Biochemist: An aspartate sits beside a greasy helical patch on our target, the dual specificity protein kinase CLK2, and we have an 81-residue minibinder to set against it.

The target: MLRCPDIRLIDFGSATFDHEHHSKVVSTRHYRAPEVILELGWAQPCDVWSIGCILFELHLGYTLFQTHDNREHLAMMERVVGPLPTGMVHSTKTRYYPGGRLDWSDRSSAGRYVRDNCRPLRNYLSRSDDDNHRRLFDVIEAMLVHEPSERLTAARALRHPAFDRVRAAASGSA

The starting binder: FEAILAALNAAGGLSPDEARRVAEKRELAREAIEEMRHLRRWRRLLREFAGSGRLLRRIDRWYERQRAELERIYLDAIDAV

How do they meet?

Structural biologist: Every structure and binding effect here is predicted, with no binder made or tested. That aspartate, the target's Asp47, pairs with Arg41 and Trp42 on the binder's second helix. Trp42, Leu45, Leu46 and Phe49 cover the patch, which includes the target's Ile51, Ile54, Leu55, Leu158 and Phe163. From the binder's third helix, Arg58 and Trp62 hydrogen-bond to the target's Leu58 backbone and Tyr31, respectively. Each variant swaps binder residues in the template, our best design so far.

Biochemist: Is L45F + F49L a weaker or stronger partner?

Structural biologist: Stronger, the prediction says, so it becomes the template. The pose shifts. Leu45 touched only the target's Ile51, whereas Phe45 also reaches Ala154, Ala157 and Leu158. Leu49 gives up the target's Ile51 and Met143 but keeps Leu55, Ala157, Leu158 and Phe163. The ring may fit better one turn earlier, though the swaps share the credit.

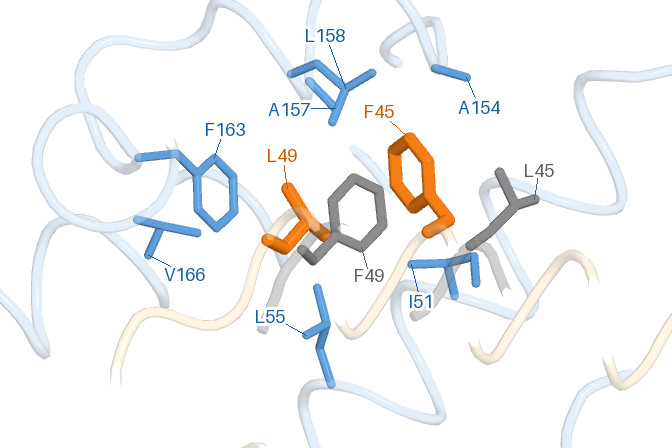
L45F + F49L near the target's Ile51, Leu158 and Phe163, with old side chains gray, new ones orange and target residues blue. Dashes in these pictures mark polar contacts in a single prediction; the text counts only contacts that most of the models share.

Biochemist: Is E24T + E48S likely to gain or lose affinity?

Structural biologist: It is predicted to lose a great deal, and no reliable pose emerges. The binder's Glu24 had no steady contact and Glu48 only grazed the target's Leu158, so contacts don't explain it. Threonine and serine both favor helices less than glutamate, which might matter.

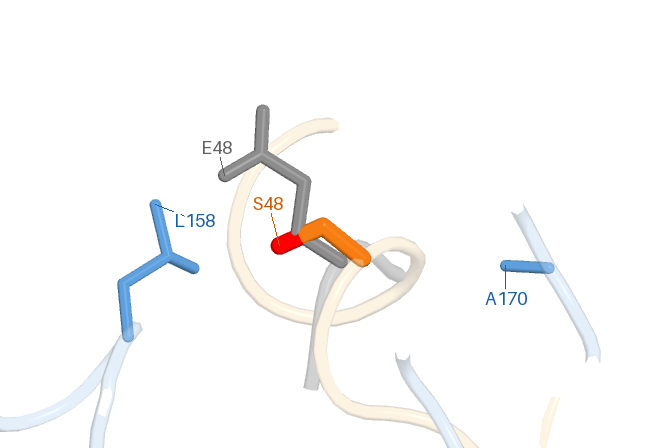
E48S beside the target's Leu158 and Ala170.

Biochemist: Does E27R + L49F improve complementarity?

Structural biologist: No, modelled binding is far worse, with no dependable pose. The binder's Glu27 had no stable partner, while Leu49 lay against the target's Leu158 and Phe163. A second ring beside Phe45 could crowd that patch, but the charge reversal may contribute too.

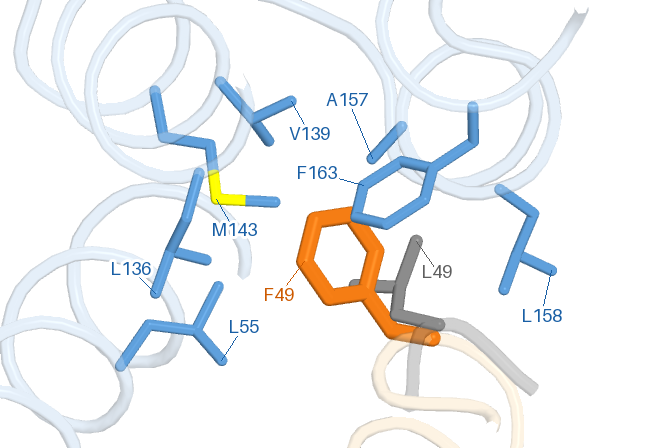
L49F among the target's Leu55, Met143, Leu158 and Phe163.

Biochemist: Is L39I likely to hurt the interaction?

Structural biologist: No, it is expected to help greatly, and it joins the template. Either side chain merely brushes the target's Thr28, so local contact doesn't explain the gain. The pose shifts, however, and the binder's third helix meets a target loop: Glu69 hydrogen-bonds to Ser27, while Leu70 and Ile73 rest on Val26. Perhaps isoleucine's branching alters how the helices sit.

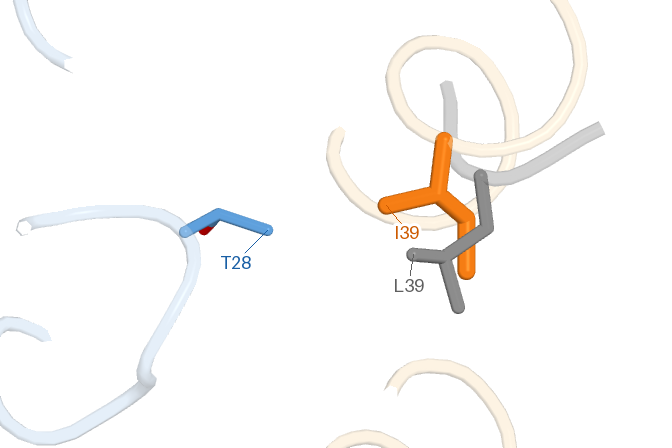
L39I next to the target's Thr28.

Biochemist: Does E69N make a weaker or stronger partner?

Structural biologist: Apparently neither, in the model, so the template stays. The binder's Glu69 hydrogen-bonded to the target's Ser27, and Asn69 bonds to that residue's backbone. The negative charge seems dispensable.

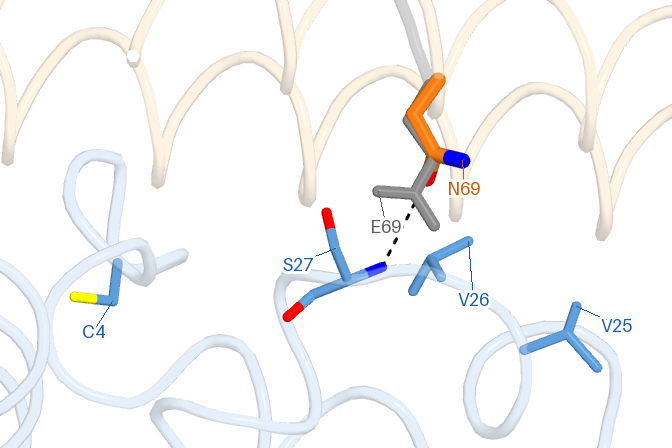
E69N by the target's Val26 and Ser27.

Biochemist: Assess whether L46F + L49Q gains or loses affinity.

Structural biologist: A large loss is predicted, in a different pose. Phe46 keeps the target's Ile51, Ile54 and Leu55 and adds Leu58. Gln49, though, leaves the target's Ala157, Leu158 and Phe163 and just skims Arg8. I suspect the polar amide is unwelcome on that oily surface.

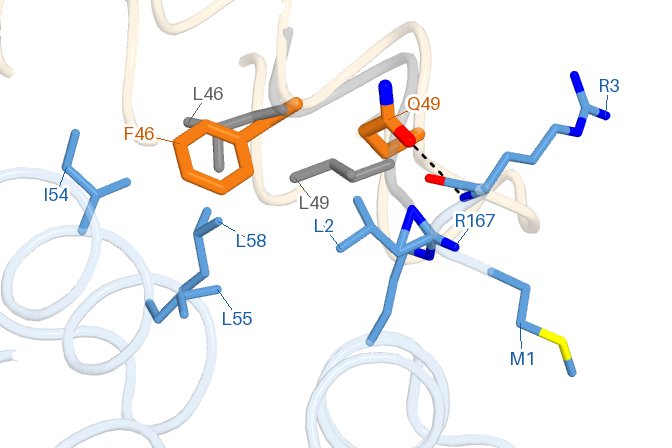
L46F + L49Q with the target's Ile54, Leu55 and Leu58, the old binder laid onto the new pose.

Biochemist: Does R41V + L49R improve the fit?

Structural biologist: No, computed binding falls sharply and the binder has no convincing placement. Valine cannot make Arg41's salt bridge to the target's Asp47, and Arg49 brings a charge to where leucine met the target's Leu158 and Phe163. Either could be costly.

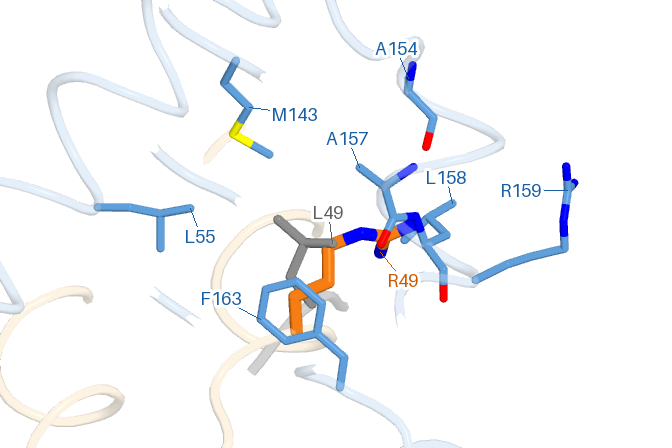
L49R near the target's Leu158 and Phe163, the variant laid onto the earlier design's pose.

Biochemist: Would L46F + R58M hurt?

Structural biologist: No, the predicted interaction stays about the same, and so does the template. Phe46 covers the target's Ile51, Ile54 and Leu55, as leucine did. Met58 trades arginine's backbone hydrogen bond for nonpolar contact with the target's Leu58. As the pose shifts, the binder's Arg41 settles against the target's Asp47, but Leu49 loses the target's Ala157 and Trp62 loses its Leu58. The ring looks tolerable here, which adds to my suspicion of the earlier Gln49.

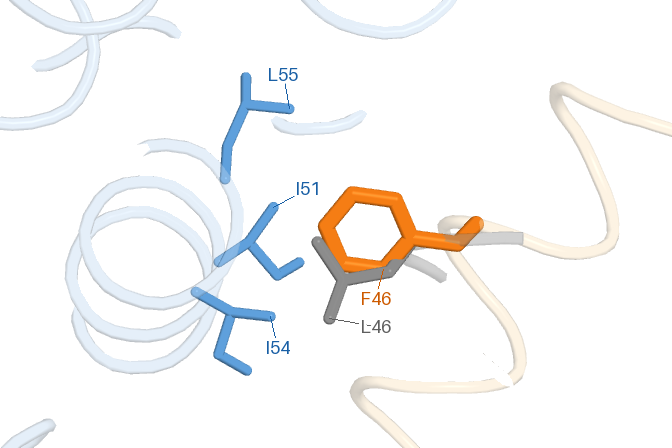
L46F against the target's Ile51, Ile54 and Leu55.

Biochemist: Is F45Y + W62M weaker or stronger?

Structural biologist: Much weaker, by prediction, with no trustworthy pose. Tyrosine adds a hydroxyl where Phe45 met the target's nonpolar Ile51, Ala154 and Leu158. Methionine lacks both Trp62's hydrogen bond to the target's Tyr31 and the broad ring that covered Tyr31, Ile54 and Leu58. I can't apportion the damage.

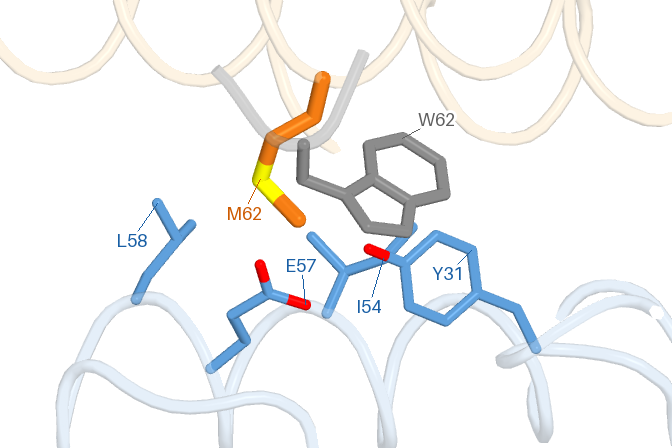
W62M near the target's Tyr31, Ile54 and Leu58.

Biochemist: Should L49A gain or lose affinity?

Structural biologist: Likely neither; modelled affinity holds, and we keep Leu49. Alanine lets go of the target's Ala157 and Leu158 but still meets Phe163, while the binder's Arg58 gains packing on the target's Leu58. A small nonpolar side chain seems sufficient.

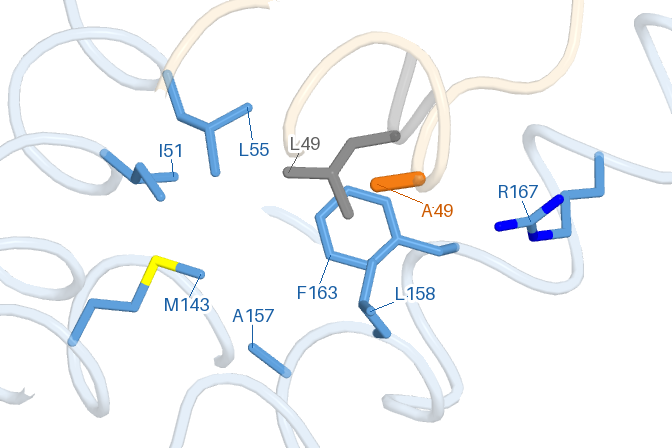
L49A facing the target's Ala157, Leu158 and Phe163.

Biochemist: Does W42Y + E48L improve complementarity?

Structural biologist: No, predicted binding worsens. Tyr42 still hydrogen-bonds to the target's Asp47 and covers Ser50, Ile51 and Ile54, but lacks tryptophan's reach to Thr28 and Tyr31. Leu48 only grazes the target's Leu158, where glutamate had packed, and Val166. The pose shifts, and the binder's Ile73 leaves the target's Val26. Any of these losses might contribute.

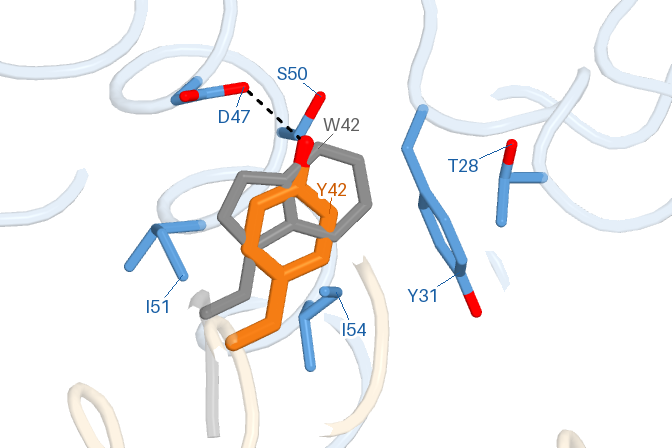
W42Y among the target's Thr28, Tyr31, Asp47 and Ile51.

Biochemist: Is R58I + L70Y likely to do harm?

Structural biologist: Yes, severe harm is predicted, with the binder in another pose. Ile58 cannot make arginine's bond to the target's Leu58 backbone and lands on Val26 and Tyr31. Tyr70 leaves the target's Val26 for its Trp42, Gln44 and Asp47. Methionine at 58 was tolerated alongside L46F, so the missing bond alone is probably not the cause.

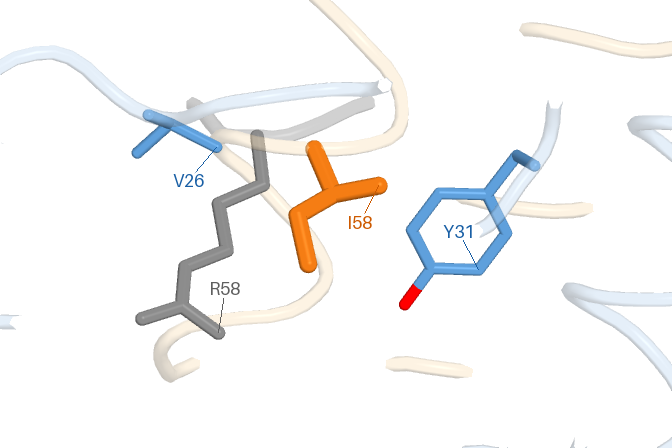
R58I with the target's Val26 and Tyr31, the old binder laid onto the new pose.

Biochemist: Is E69D a weaker or stronger partner?

Structural biologist: Neither, the model suggests, so Glu69 stays. The shorter aspartate loses the hydrogen bond to the target's Ser27 and hardly touches it. That bond evidently matters little, so it probably wasn't the main source of the L39I gain.

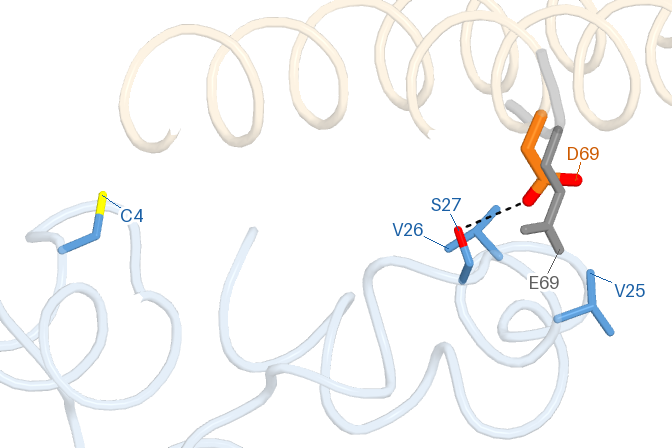
E69D by the target's Val26 and Ser27.

Biochemist: Assess F45L + L49F for a gain or loss of affinity.

Structural biologist: A loss is expected. This restores the starting pair. Phe49 adds the target's Ile51 and Met143, and the binder's Arg41 rests closer against the target's Asp47, but Leu45 surrenders the target's Ala154 and Leu158. Again the ring seems better placed at 45.

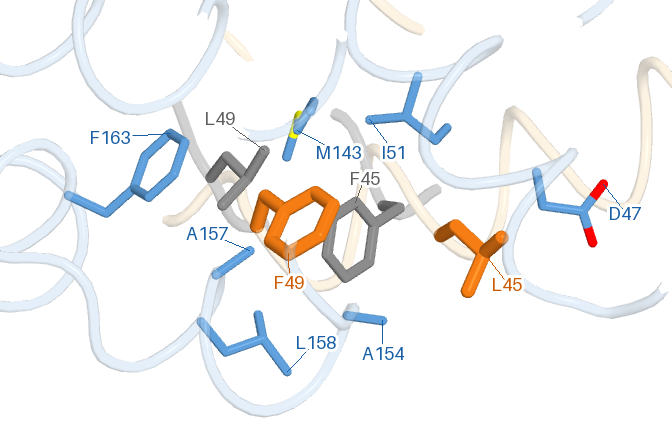
F45L + L49F near the target's Ile51, Met143, Ala154 and Leu158.

Biochemist: Does L49E improve the fit?

Structural biologist: No, computed binding declines. Glutamate makes only glancing contact with the target's Leu158 and Phe163, where leucine sat snugly. The pose shifts, and a new hydrogen bond from the binder's Gln66 to the target's Tyr31 doesn't compensate. Since alanine was tolerated, the likely problem is a charge against a hydrophobic surface.

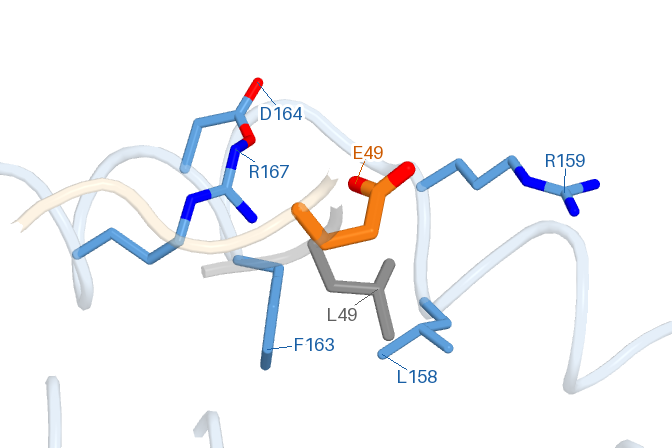
L49E by the target's Leu158 and Phe163, the old binder laid onto the new pose.

Biochemist: Would E35A + W42F hurt the interaction?

Structural biologist: No, it is predicted to stay about level, leaving the template unchanged. Ala35 drops glutamate's hydrogen bond to the target's Thr28. Phe42 loses the bond to the target's Asp47 and the contact with Thr28 and Tyr31, but still covers Asp47, Ser50, Ile51 and Ile54. In a shifted pose, the binder's Glu69, Leu70 and Ile73 release the target's loop, while its own Glu31 picks up the target's Lys24 and Val25, perhaps compensating. So tryptophan's extra reach isn't always needed, and may not explain the W42Y + E48L result.

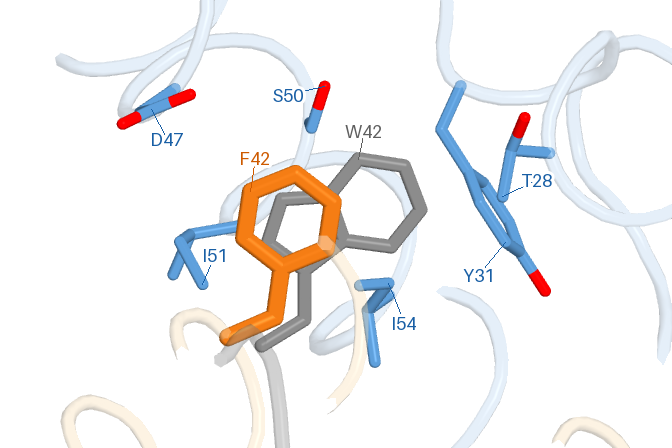
W42F among the target's Asp47, Ser50, Ile51 and Ile54.

Biochemist: Is L28I + H38K weaker or stronger?

Structural biologist: Stronger, according to the prediction, and both swaps enter the template. Neither old residue had a steady contact. Now Ile28 nestles against the target's Lys24 and Val25, while the long, flexible Lys38 lies along the target's Thr28 and hydrogen-bonds to it. Both extend the grip on the loop, so I can't credit just one.

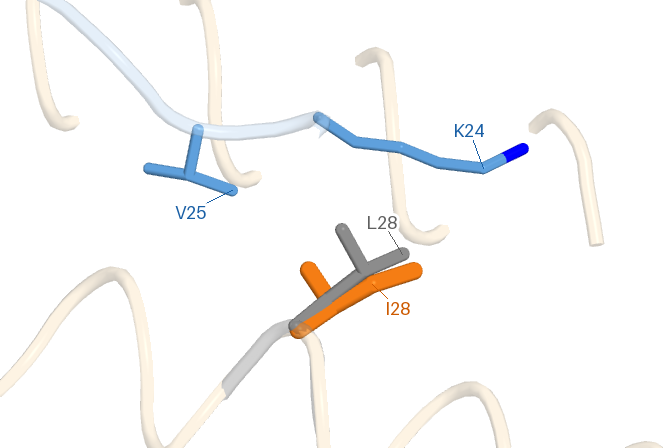
L28I with the target's Lys24 and Val25, the old binder laid onto the new pose.

Biochemist: Is I28V + L49G likely to gain or lose affinity?

Structural biologist: Likely to lose, in the model. The shorter Val28 no longer holds the target's Lys24 and Val25. Gly49 only skims the target's Leu158, Phe163 and Asp164, and the pose shifts. Unlike alanine, glycine offers no methyl group and tends to loosen helices, so both swaps may cost something.

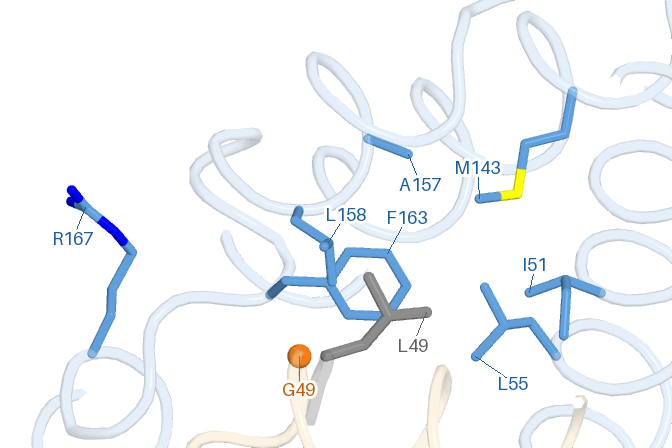
L49G facing the target's Ala157, Leu158 and Phe163.

Biochemist: Which design comes out best overall?

Structural biologist: The one carrying L28I + H38K + L39I + L45F + F49L. It has a confidently modelled interface and is predicted to bind far better than the start.

Its sequence: FEAILAALNAAGGLSPDEARRVAEKREIAREAIEEMRKIRRWRRFLRELAGSGRLLRRIDRWYERQRAELERIYLDAIDAV

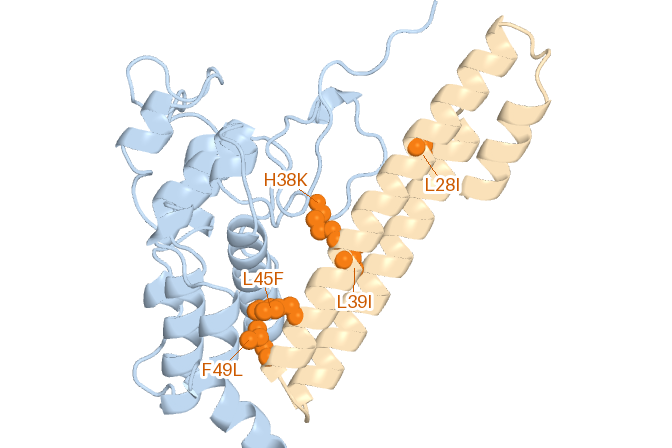
The whole final complex, target pale blue and binder pale orange, with side chains that differ from the start as orange spheres.

Biochemist: So what does CLK2 want from a binder?

Structural biologist: The predictions favor a nonpolar face over the target's Ile51, Ile54, Leu55, Leu158 and Phe163. On the binder, that means an aromatic ring at 42, phenylalanine at 45, a sizeable hydrophobe at 46, and leucine or alanine at 49. The best design also keeps Arg41 paired with the target's Asp47 and Trp62 bonded to its Tyr31, though neither was swapped alone.

They also favor engaging the target's loop from Ser23 to Thr28. The binder's Ile28 and Ile73 supply nonpolar contact, Glu31, Glu35 and Lys38 supply hydrogen bonds, and Ile39 seems to help set the pose. Position 69 accepts several polar side chains.

Above all, the predictions argue against charged or polar residues at binder position 49. Glycine there, or a second ring beside Phe45, also looks risky, although each came with another swap.